The target was a BED-type domain-containing protein from an unclassified Rotaria.

Target sequence: MNQFKAETIKHCLLFEKSQYQIRKNEHPTTAKWWRAFGYPAQLNDNKEFQRIEGFISCYKCKNTQIYNKLSGTKRYKEHADKCFPILNITATISSSSTTTSSPSSTTSS

Starting antibody Fv, numbered sequentially along each chain: VH: QVQLVQSGAEVKKPGSSVKVSCKASGGSSSDYAASWVRQAPGQGLEWMGRIYPLLDIINYAQKFQGRVTITADKSTSTAYMELSSLRSEDTAVYYCARLIASLVGGDYYAKIDVWGQGTAVTVSS VL: DIQMTQSPSSLSASVGDRVTITCRASQSVDYELSWYQQKPGKAPKLLIYAASTLQSGVPSRFSGSGSGTDFTLTITSLQPEDFATYYCQQNFSAPITFGQGTKVEIK

Computed backbone of the complex, before any changes:
Amino acid sequence: MNQFKAETIKHCLLFEKSQYQIRKNEHPTTAKWWRAFGYPAQLNDNKEFQRIEGFISCYKCKNTQIYNKLSGTKRYKEHADKCFPILNITATISSSSTTTSSPSSTTSS
Amino acid sequence: QVQLVQSGAEVKKPGSSVKVSCKASGGSSSDYAASWVRQAPGQGLEWMGRIYPLLDIINYAQKFQGRVTITADKSTSTAYMELSSLRSEDTAVYYCARLIASLVGGDYYAKIDVWGQGTAVTVSS
Amino acid sequence: DIQMTQSPSSLSASVGDRVTITCRASQSVDYELSWYQQKPGKAPKLLIYAASTLQSGVPSRFSGSGSGTDFTLTITSLQPEDFATYYCQQNFSAPITFGQGTKVEIK
């Protein structure tokens, strides 16, 4: 088992897609930036994708960052807004559409 | 834009080695992999391996494992492919090529967008 | 290894004809499929990547379609400069593999 670095994982997700894919976090917190990130995973000998612990990867650009429970989330939010601007994850508190809270829209993009 | 310029043609004896160079010029140094592909006379294209110089990631096709060495010199933007224990079946044109990823829709896809001019290597007794 | 099989191996066509070349992968390559044109004595030239995306500078008469295992390159109005050999190539799984080529000749 090789020790991974974030840039190596990004490379593998871009260029070795048969062996490396991103898997959805099935137990996300309420943080909206989880819509932009998942867990990088490597195909194991049983033909199952096994999470590469300690990292998260952007679904779109494959940007990969160190992640653990102690990580600050500011970089993840900023990246998500850059890569998925329609998600509006770090919208200002003036977003009063949140105060009128329509039922959570099922239209995601 | 980016051009890949390879070293000149070579004639080699069986059992010897050849080292082909591939210098990138023009454009900016960007995040890409240098791939090596060969083509025997009258035949199709065969991938040999690649190097991603910024991360020192090297992949070899299993057929060439143990005989091929792919390296790069980042300071000169030059990649190298060395093939040892040459046989007459190694007679081919050897290409270097740039592999990059481009955004299409919501995902990145790989492409080989620039090829060197090729280096003819002839292995004969 | 993922084998790429092109059909036909060769064809003859006239200027102005519509030409269709198919490429089949032995297992899914998703959209990681490229098409190249190669003329004698020259390096391959990228035409299409991501199955259907036209490379910059390539004429719009070239188009690609398909996903998974079945892919098609189409030339809608063959021009004199299009007589060449065409290759498909998958970027999904190492080793990277090419189809055997399709030679398009003038009738």

Everything said here about binding comes from computed structures and outcomes, not from measurements.

## Design 1

Heavy-chain Leu55→Tyr in CDR-H2 was combined with light-chain Phe92→Tyr and Ser93→Ala in CDR-L3, and predicted affinity fell. In the starting design, Leu55 rested against target Glu7, Phe92 lay along target Lys17 and Ser18, and Ser93 hydrogen-bonded to Ser18. The mutant could not be placed reliably on the target, so its contacts offered no explanation. The starting design was kept.

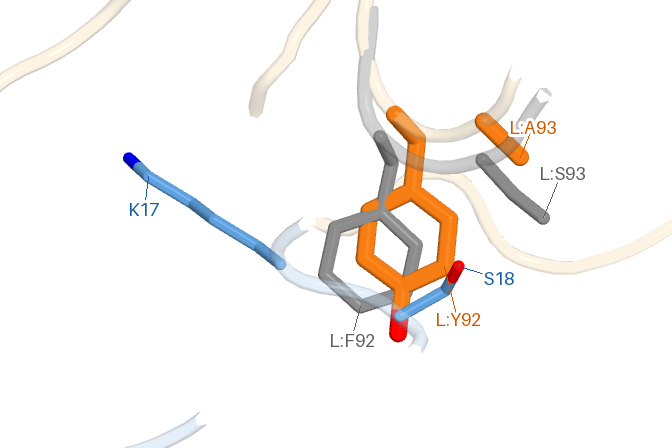
Light-chain Phe92→Tyr and Ser93→Ala beside target Lys17 and Ser18, with old side chains in gray, new ones in orange and target residues in blue. Here and below, any dashes link polar atoms that lie close in one sampled model; the discussion ignores those that don't recur across predictions.

## Design 2

With heavy-chain Leu54→Lys in CDR-H2 and light-chain Phe92→Trp, predicted affinity rose sharply. Leu54 had made no lasting contact, whereas lysine formed a salt bridge with Glu7 on the target's helix. Trp92 kept the phenylalanine's contacts with the target's Lys17–Ser18 loop and added backbone hydrogen bonding to Ser18.

Charge pairing and a broader ring against the loop could each have helped, apparently outweighing the loss of a salt bridge between heavy-chain Arg50 and target Glu16. Both mutations were carried forward.

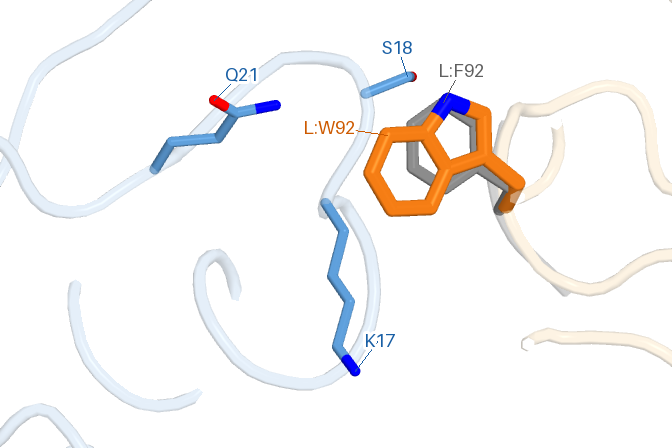
Light-chain Phe92→Trp with target Lys17, Ser18 and Gln21.

## Design 3

Heavy-chain Tyr52→Arg and Lys54→Asn, together with light-chain Trp92→Ser, were predicted to be very damaging. Arg52 hydrogen-bonded to target His11 where the tyrosine had packed against it, and Asn54 lost the salt bridge to Glu7. Ser92 hydrogen-bonded to the target loop's backbone but had no ring to cover it.

The antibody also shifted, with Arg50 regaining Glu16 and heavy-chain Asp107 losing its salt bridge to target Lys17. The new polar contacts probably could not make up for the lost aromatic surface and charge pairing.

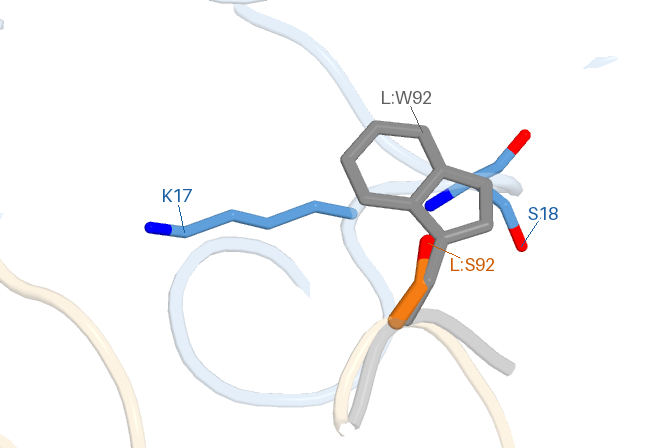
Light-chain Trp92→Ser with target Lys17 and Ser18, the old binder overlaid on the new pose.

## Design 4

Predicted affinity decreased with heavy-chain Lys54→Asn and Gly105→Tyr. The shorter, uncharged asparagine again failed to engage target Glu7. In CDR-H3, Gly105 had grazed target Lys60, but tyrosine found no consistent partner. Asp107 also lost its salt bridge to Lys17. Either the missing charge or the replacement of a flexible glycine could have been responsible.

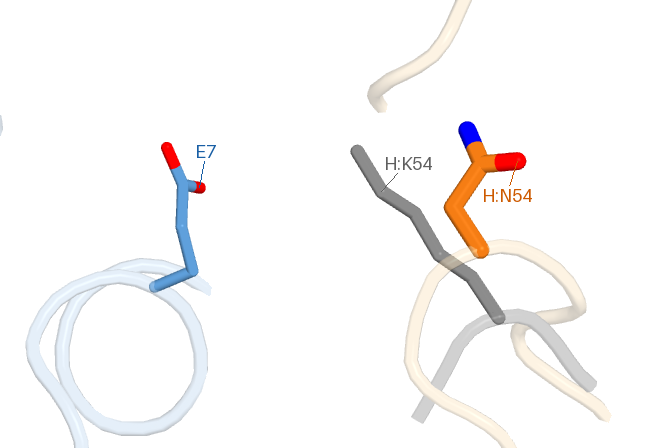
Heavy-chain Lys54→Asn with target Glu7.

## Design 5

Heavy-chain Leu55→Tyr and Leu103→Phe lowered predicted affinity. Each ring kept its leucine's partner, target Glu7 for position 55 and target Lys60 for position 103 in CDR-H3. The pose moved, bringing heavy-chain Ile57 against target Thr8 and restoring the Arg50–Glu16 salt bridge. The extra bulk may have forced a poorer fit, though the contacts did not show a clear cause.

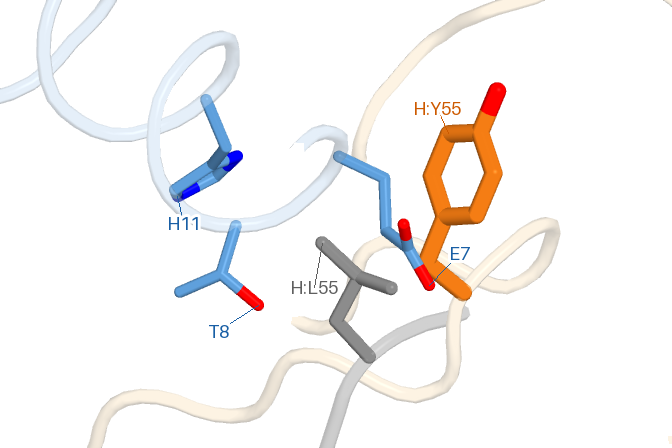
Heavy-chain Leu55→Tyr with target Glu7, Thr8 and His11.

## Design 6

On its own, heavy-chain Tyr108→Gln in CDR-H3 was predicted to be advantageous. The tyrosine had lain against target Leu14, Lys60 and Cys61. Glutamine kept the Leu14 contact and the backbone hydrogen bond to target Lys17, reached Lys62, and added a hydrogen bond to the backbone of Lys60.

A slim, flexible amide probably suited this spot because it could both pack and pair with an exposed backbone group. This became the best design so far.

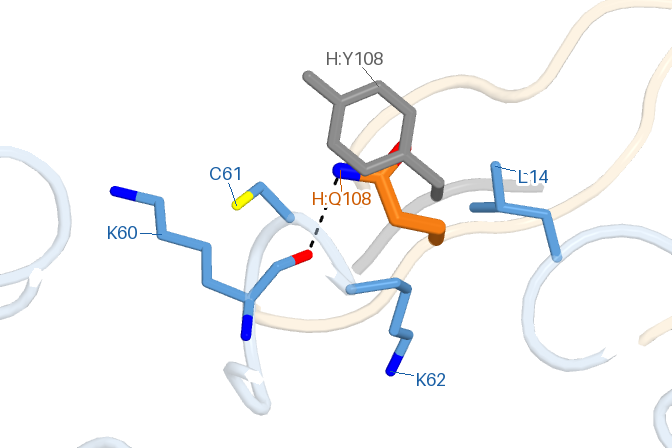
Heavy-chain Tyr108→Gln with target Leu14, Lys60, Cys61 and Lys62.

## Design 7

Heavy-chain Tyr52→Phe in CDR-H2 left predicted affinity essentially unchanged. The ring stayed against target His11 and now also met Phe15, while heavy-chain Ala101 lost contact with target Leu14. The tyrosine hydroxyl therefore seemed dispensable, but with no clear gain, the mutation was not kept.

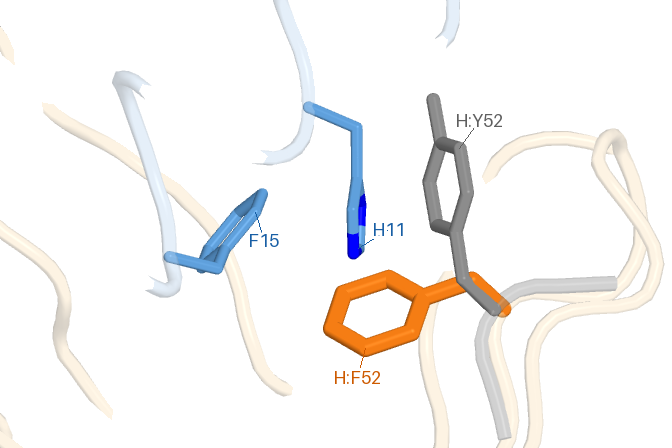
Heavy-chain Tyr52→Phe with target His11 and Phe15.

## Design 8

Predicted affinity fell steeply with heavy-chain Leu99→Glu in CDR-H3. Glutamate still touched target Phe15, as leucine had, but Ala101 lost its contact with Leu14. In this design, putting a carboxylate against a nonpolar ring may have cost favorable interactions with water and loosened the neighboring packing.

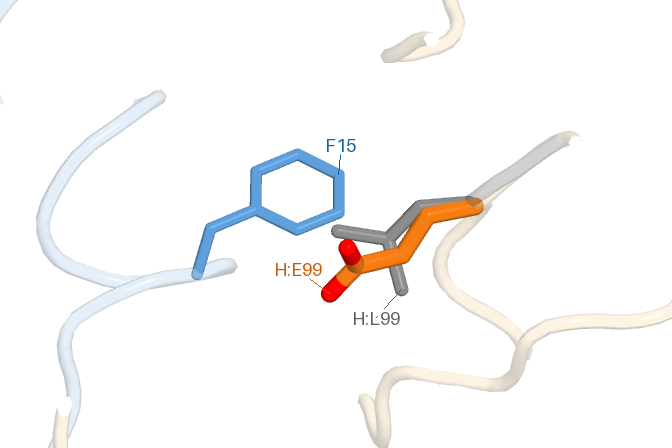
Heavy-chain Leu99→Glu with target Phe15, the old binder overlaid on the new pose.

## Design 9

Heavy-chain Ala33→Leu in CDR-H1 was predicted to be tolerated, with no real change in affinity. Alanine had made no stable contact, while the longer leucine reached target His11 and Phe15. However, Gln108 lost its hydrogen bond to Lys60 and its contact with Lys62, which may have cancelled the benefit. Design 6 remained the best design so far.

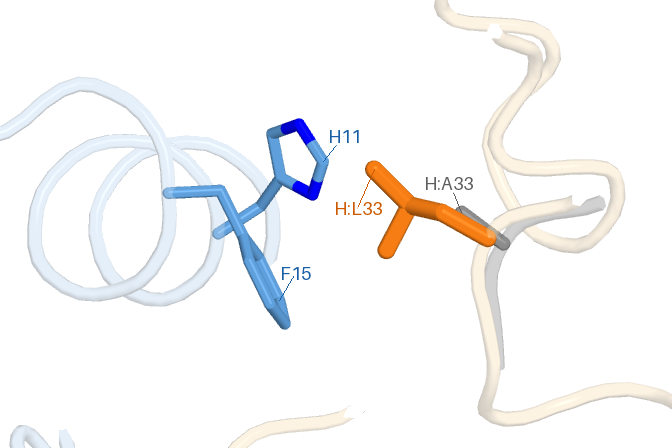
Heavy-chain Ala33→Leu with target His11 and Phe15.

## Design 10

Heavy-chain Tyr52→Gln, Leu99→Thr and Ile100→Thr together caused a large decrease in predicted affinity. Gln52 still met target His11, Thr99 still met Phe15, and position 100 remained at the fringe of Phe15. Arg50 lost its hydrogen bond to the Phe15 backbone, and Ala101 lost Leu14. Smaller, more polar side chains probably covered this face of the helix less well, though no single mutation could be blamed.

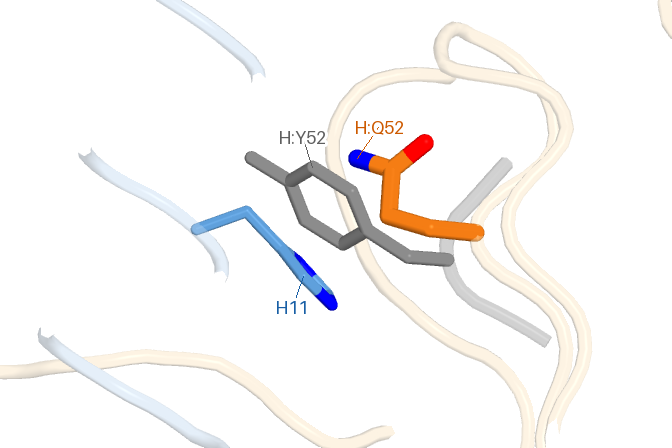
Heavy-chain Tyr52→Gln with target His11.

## Design 11

The combination of heavy-chain Leu55→Tyr, Asn59→Leu and Leu99→Ile was predicted to be strongly damaging. Position 55 stayed against target Glu7, position 59 in CDR-H2 still only brushed Glu16, and position 99 stayed against Phe15. Only the Ala101–Leu14 contact disappeared, so the contacts explained little of the drop. Isoleucine branches closer to the backbone than leucine and may have fitted less well.

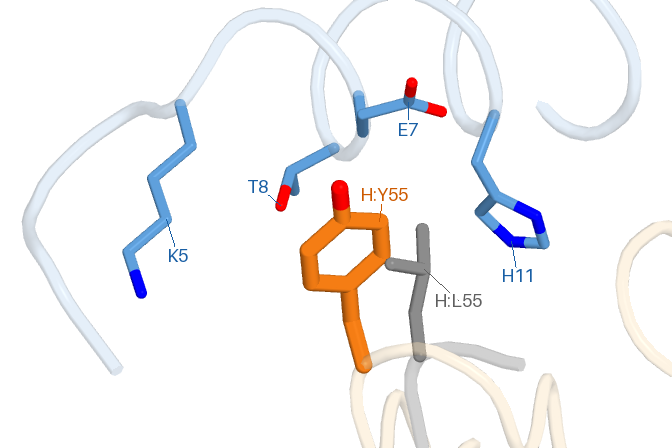
Heavy-chain Leu55→Tyr with target Lys5, Glu7, Thr8 and His11.

## Design 12

When heavy-chain Leu99→Ile was paired with light-chain Ser93→Asp, predicted affinity fell markedly. Ile99 kept the contact with target Phe15, and Asp93 kept the serine's hydrogen bond to Ser18 while also pressing against that residue. Nothing in the contacts accounted for the loss. Ile99 was shared with Design 11, which made it a suspect, but a new negative charge near target Glu16 was another possibility.

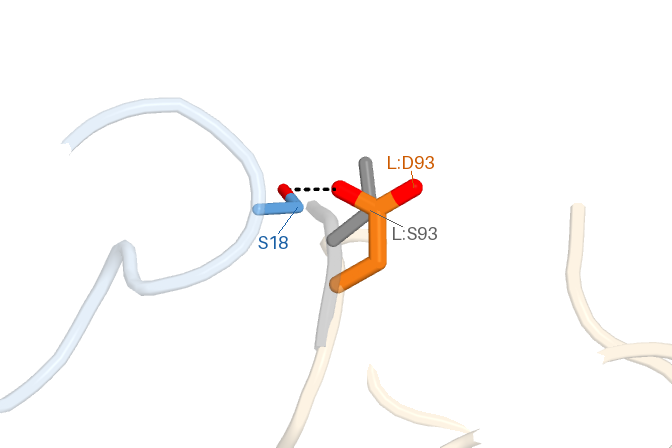
Light-chain Ser93→Asp with target Ser18.

## Design 13

Heavy-chain Asp107→Ala in CDR-H3 decreased predicted affinity. Aspartate had formed a salt bridge with target Lys62, whereas alanine merely rested against Lys60. Leu103 lost its contact with Lys60, and Gln108 lost its hydrogen bonds to Lys17 and Lys60, although CDR-L3 gained some contact with the target. The carboxylate probably both matched this lysine-rich patch and held its neighbors in position.

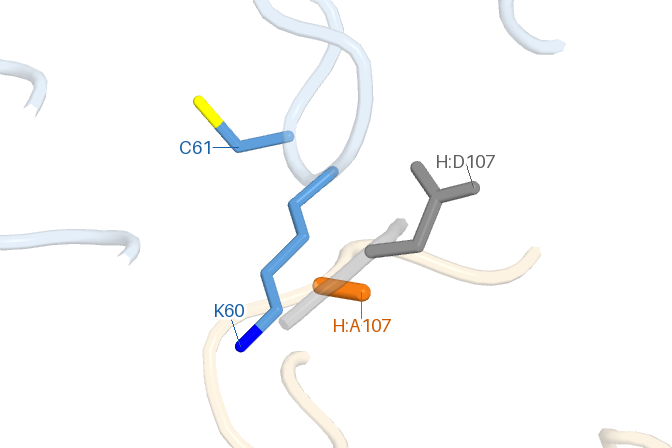
Heavy-chain Asp107→Ala with target Lys60 and Cys61, the old binder overlaid on the new pose.

## Design 14

Heavy-chain Lys54→Pro and Ile100→Leu, with light-chain Ser93→Arg, brought a large fall in predicted affinity. Proline gave up the salt bridge to target Glu7, and Leu100 stayed as peripheral to Phe15 as isoleucine had been. Arg93 leaned on Ser18 without the serine's hydrogen bond, and Trp92 lost its backbone pairing with Ser18. Disturbance at either site, or both, could explain the result.

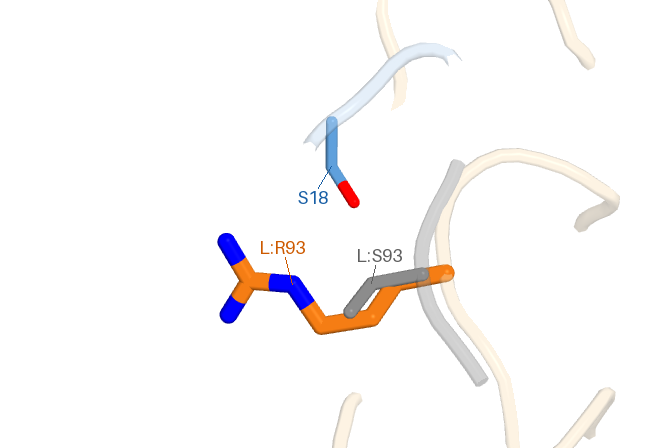
Light-chain Ser93→Arg with target Ser18.

## Design 15

Predicted affinity increased with heavy-chain Ala33→Leu and light-chain Ser93→Ala and Ala94→Val. Leu33 again reached target His11 and Phe15, and this time Gln108 kept its contacts. Ala93 gave up the hydrogen bond to Ser18 and only skimmed it, while Val94 made light contact with Phe15 and Glu16 where alanine had had no steady partner.

Since Leu33 alone had been neutral, the gain probably needed one or both CDR-L3 mutations, perhaps to enclose Phe15 more fully. All three were carried forward.

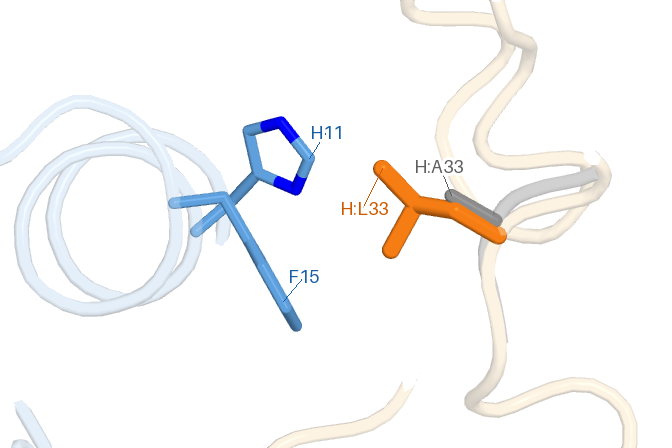
Heavy-chain Ala33→Leu with target His11 and Phe15.

## Design 16

Heavy-chain Leu99→Glu, now made on Design 15, left predicted affinity about the same. Glutamate touched target Phe15 as leucine had, and unlike in Design 8, no contact was lost elsewhere. Leu33 and Val94 may have made the packing around Phe15 less dependent on position 99, though the contacts did not establish this. Leucine was retained.

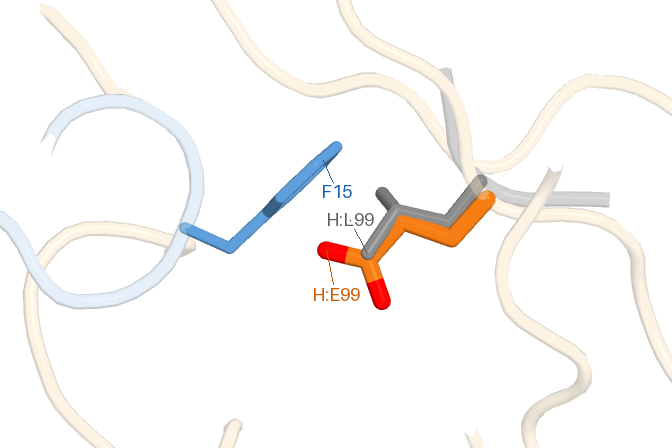
Heavy-chain Leu99→Glu with target Phe15.

## The best design

Design 15 was the best overall, with a confidently modelled interface and much higher predicted affinity than the start. It carried heavy-chain Ala33→Leu, Leu54→Lys and Tyr108→Gln, and light-chain Phe92→Trp, Ser93→Ala and Ala94→Val.

Final sequence: VH: QVQLVQSGAEVKKPGSSVKVSCKASGGSSSDYLASWVRQAPGQGLEWMGRIYPKLDIINYAQKFQGRVTITADKSTSTAYMELSSLRSEDTAVYYCARLIASLVGGDQYAKIDVWGQGTAVTVSS VL: DIQMTQSPSSLSASVGDRVTITCRASQSVDYELSWYQQKPGKAPKLLIYAASTLQSGVPSRFSGSGSGTDFTLTITSLQPEDFATYYCQQNWAVPITFGQGTKVEIK

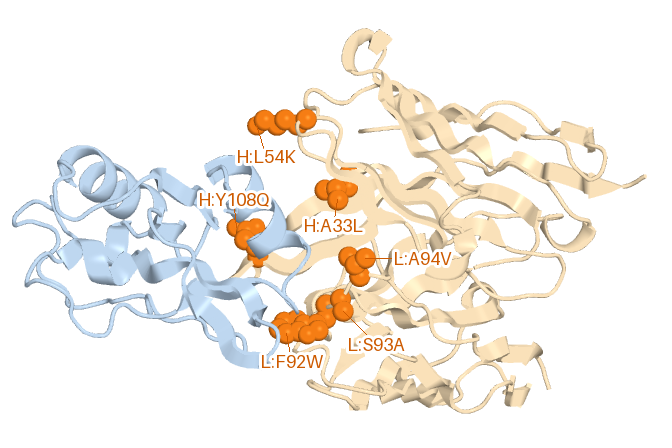
The final complex, with the target in pale blue, the binder in pale orange and side chains that differ from the start as orange spheres.

## What this target wants

Along the target helix bearing His11, Leu14 and Phe15, the predictions favored nonpolar cover from heavy-chain Leu33, Ile57, Leu99, Ala101 and Ala110, with tyrosine or phenylalanine at 52 and Arg50 hydrogen-bonding to the Phe15 backbone. Leucine was the safest choice at 99, where glutamate was tolerated in only one of two backgrounds. Near target Glu7, they favored heavy-chain Leu55 and Lys54, although the lysine was never tested alone and its salt bridge was not seen in the final model.

Around target Lys60 to Lys62, they favored a negative charge at heavy-chain 107 and a hydrogen-bonding glutamine at 108. At the target's Lys17–Ser18 loop, the preferred design used light-chain Glu32 to pair with Lys17, a large ring at 92, and small nonpolar residues at 93 and 94.

The predictions argued against removing the charge from heavy-chain Asp107. With less certainty, because these mutations came only in combinations, they also disfavored tyrosine at heavy-chain 55, isoleucine or threonine at 99, polar replacements for the ring at 52, serine at light-chain 92 and charged residues at light-chain 93.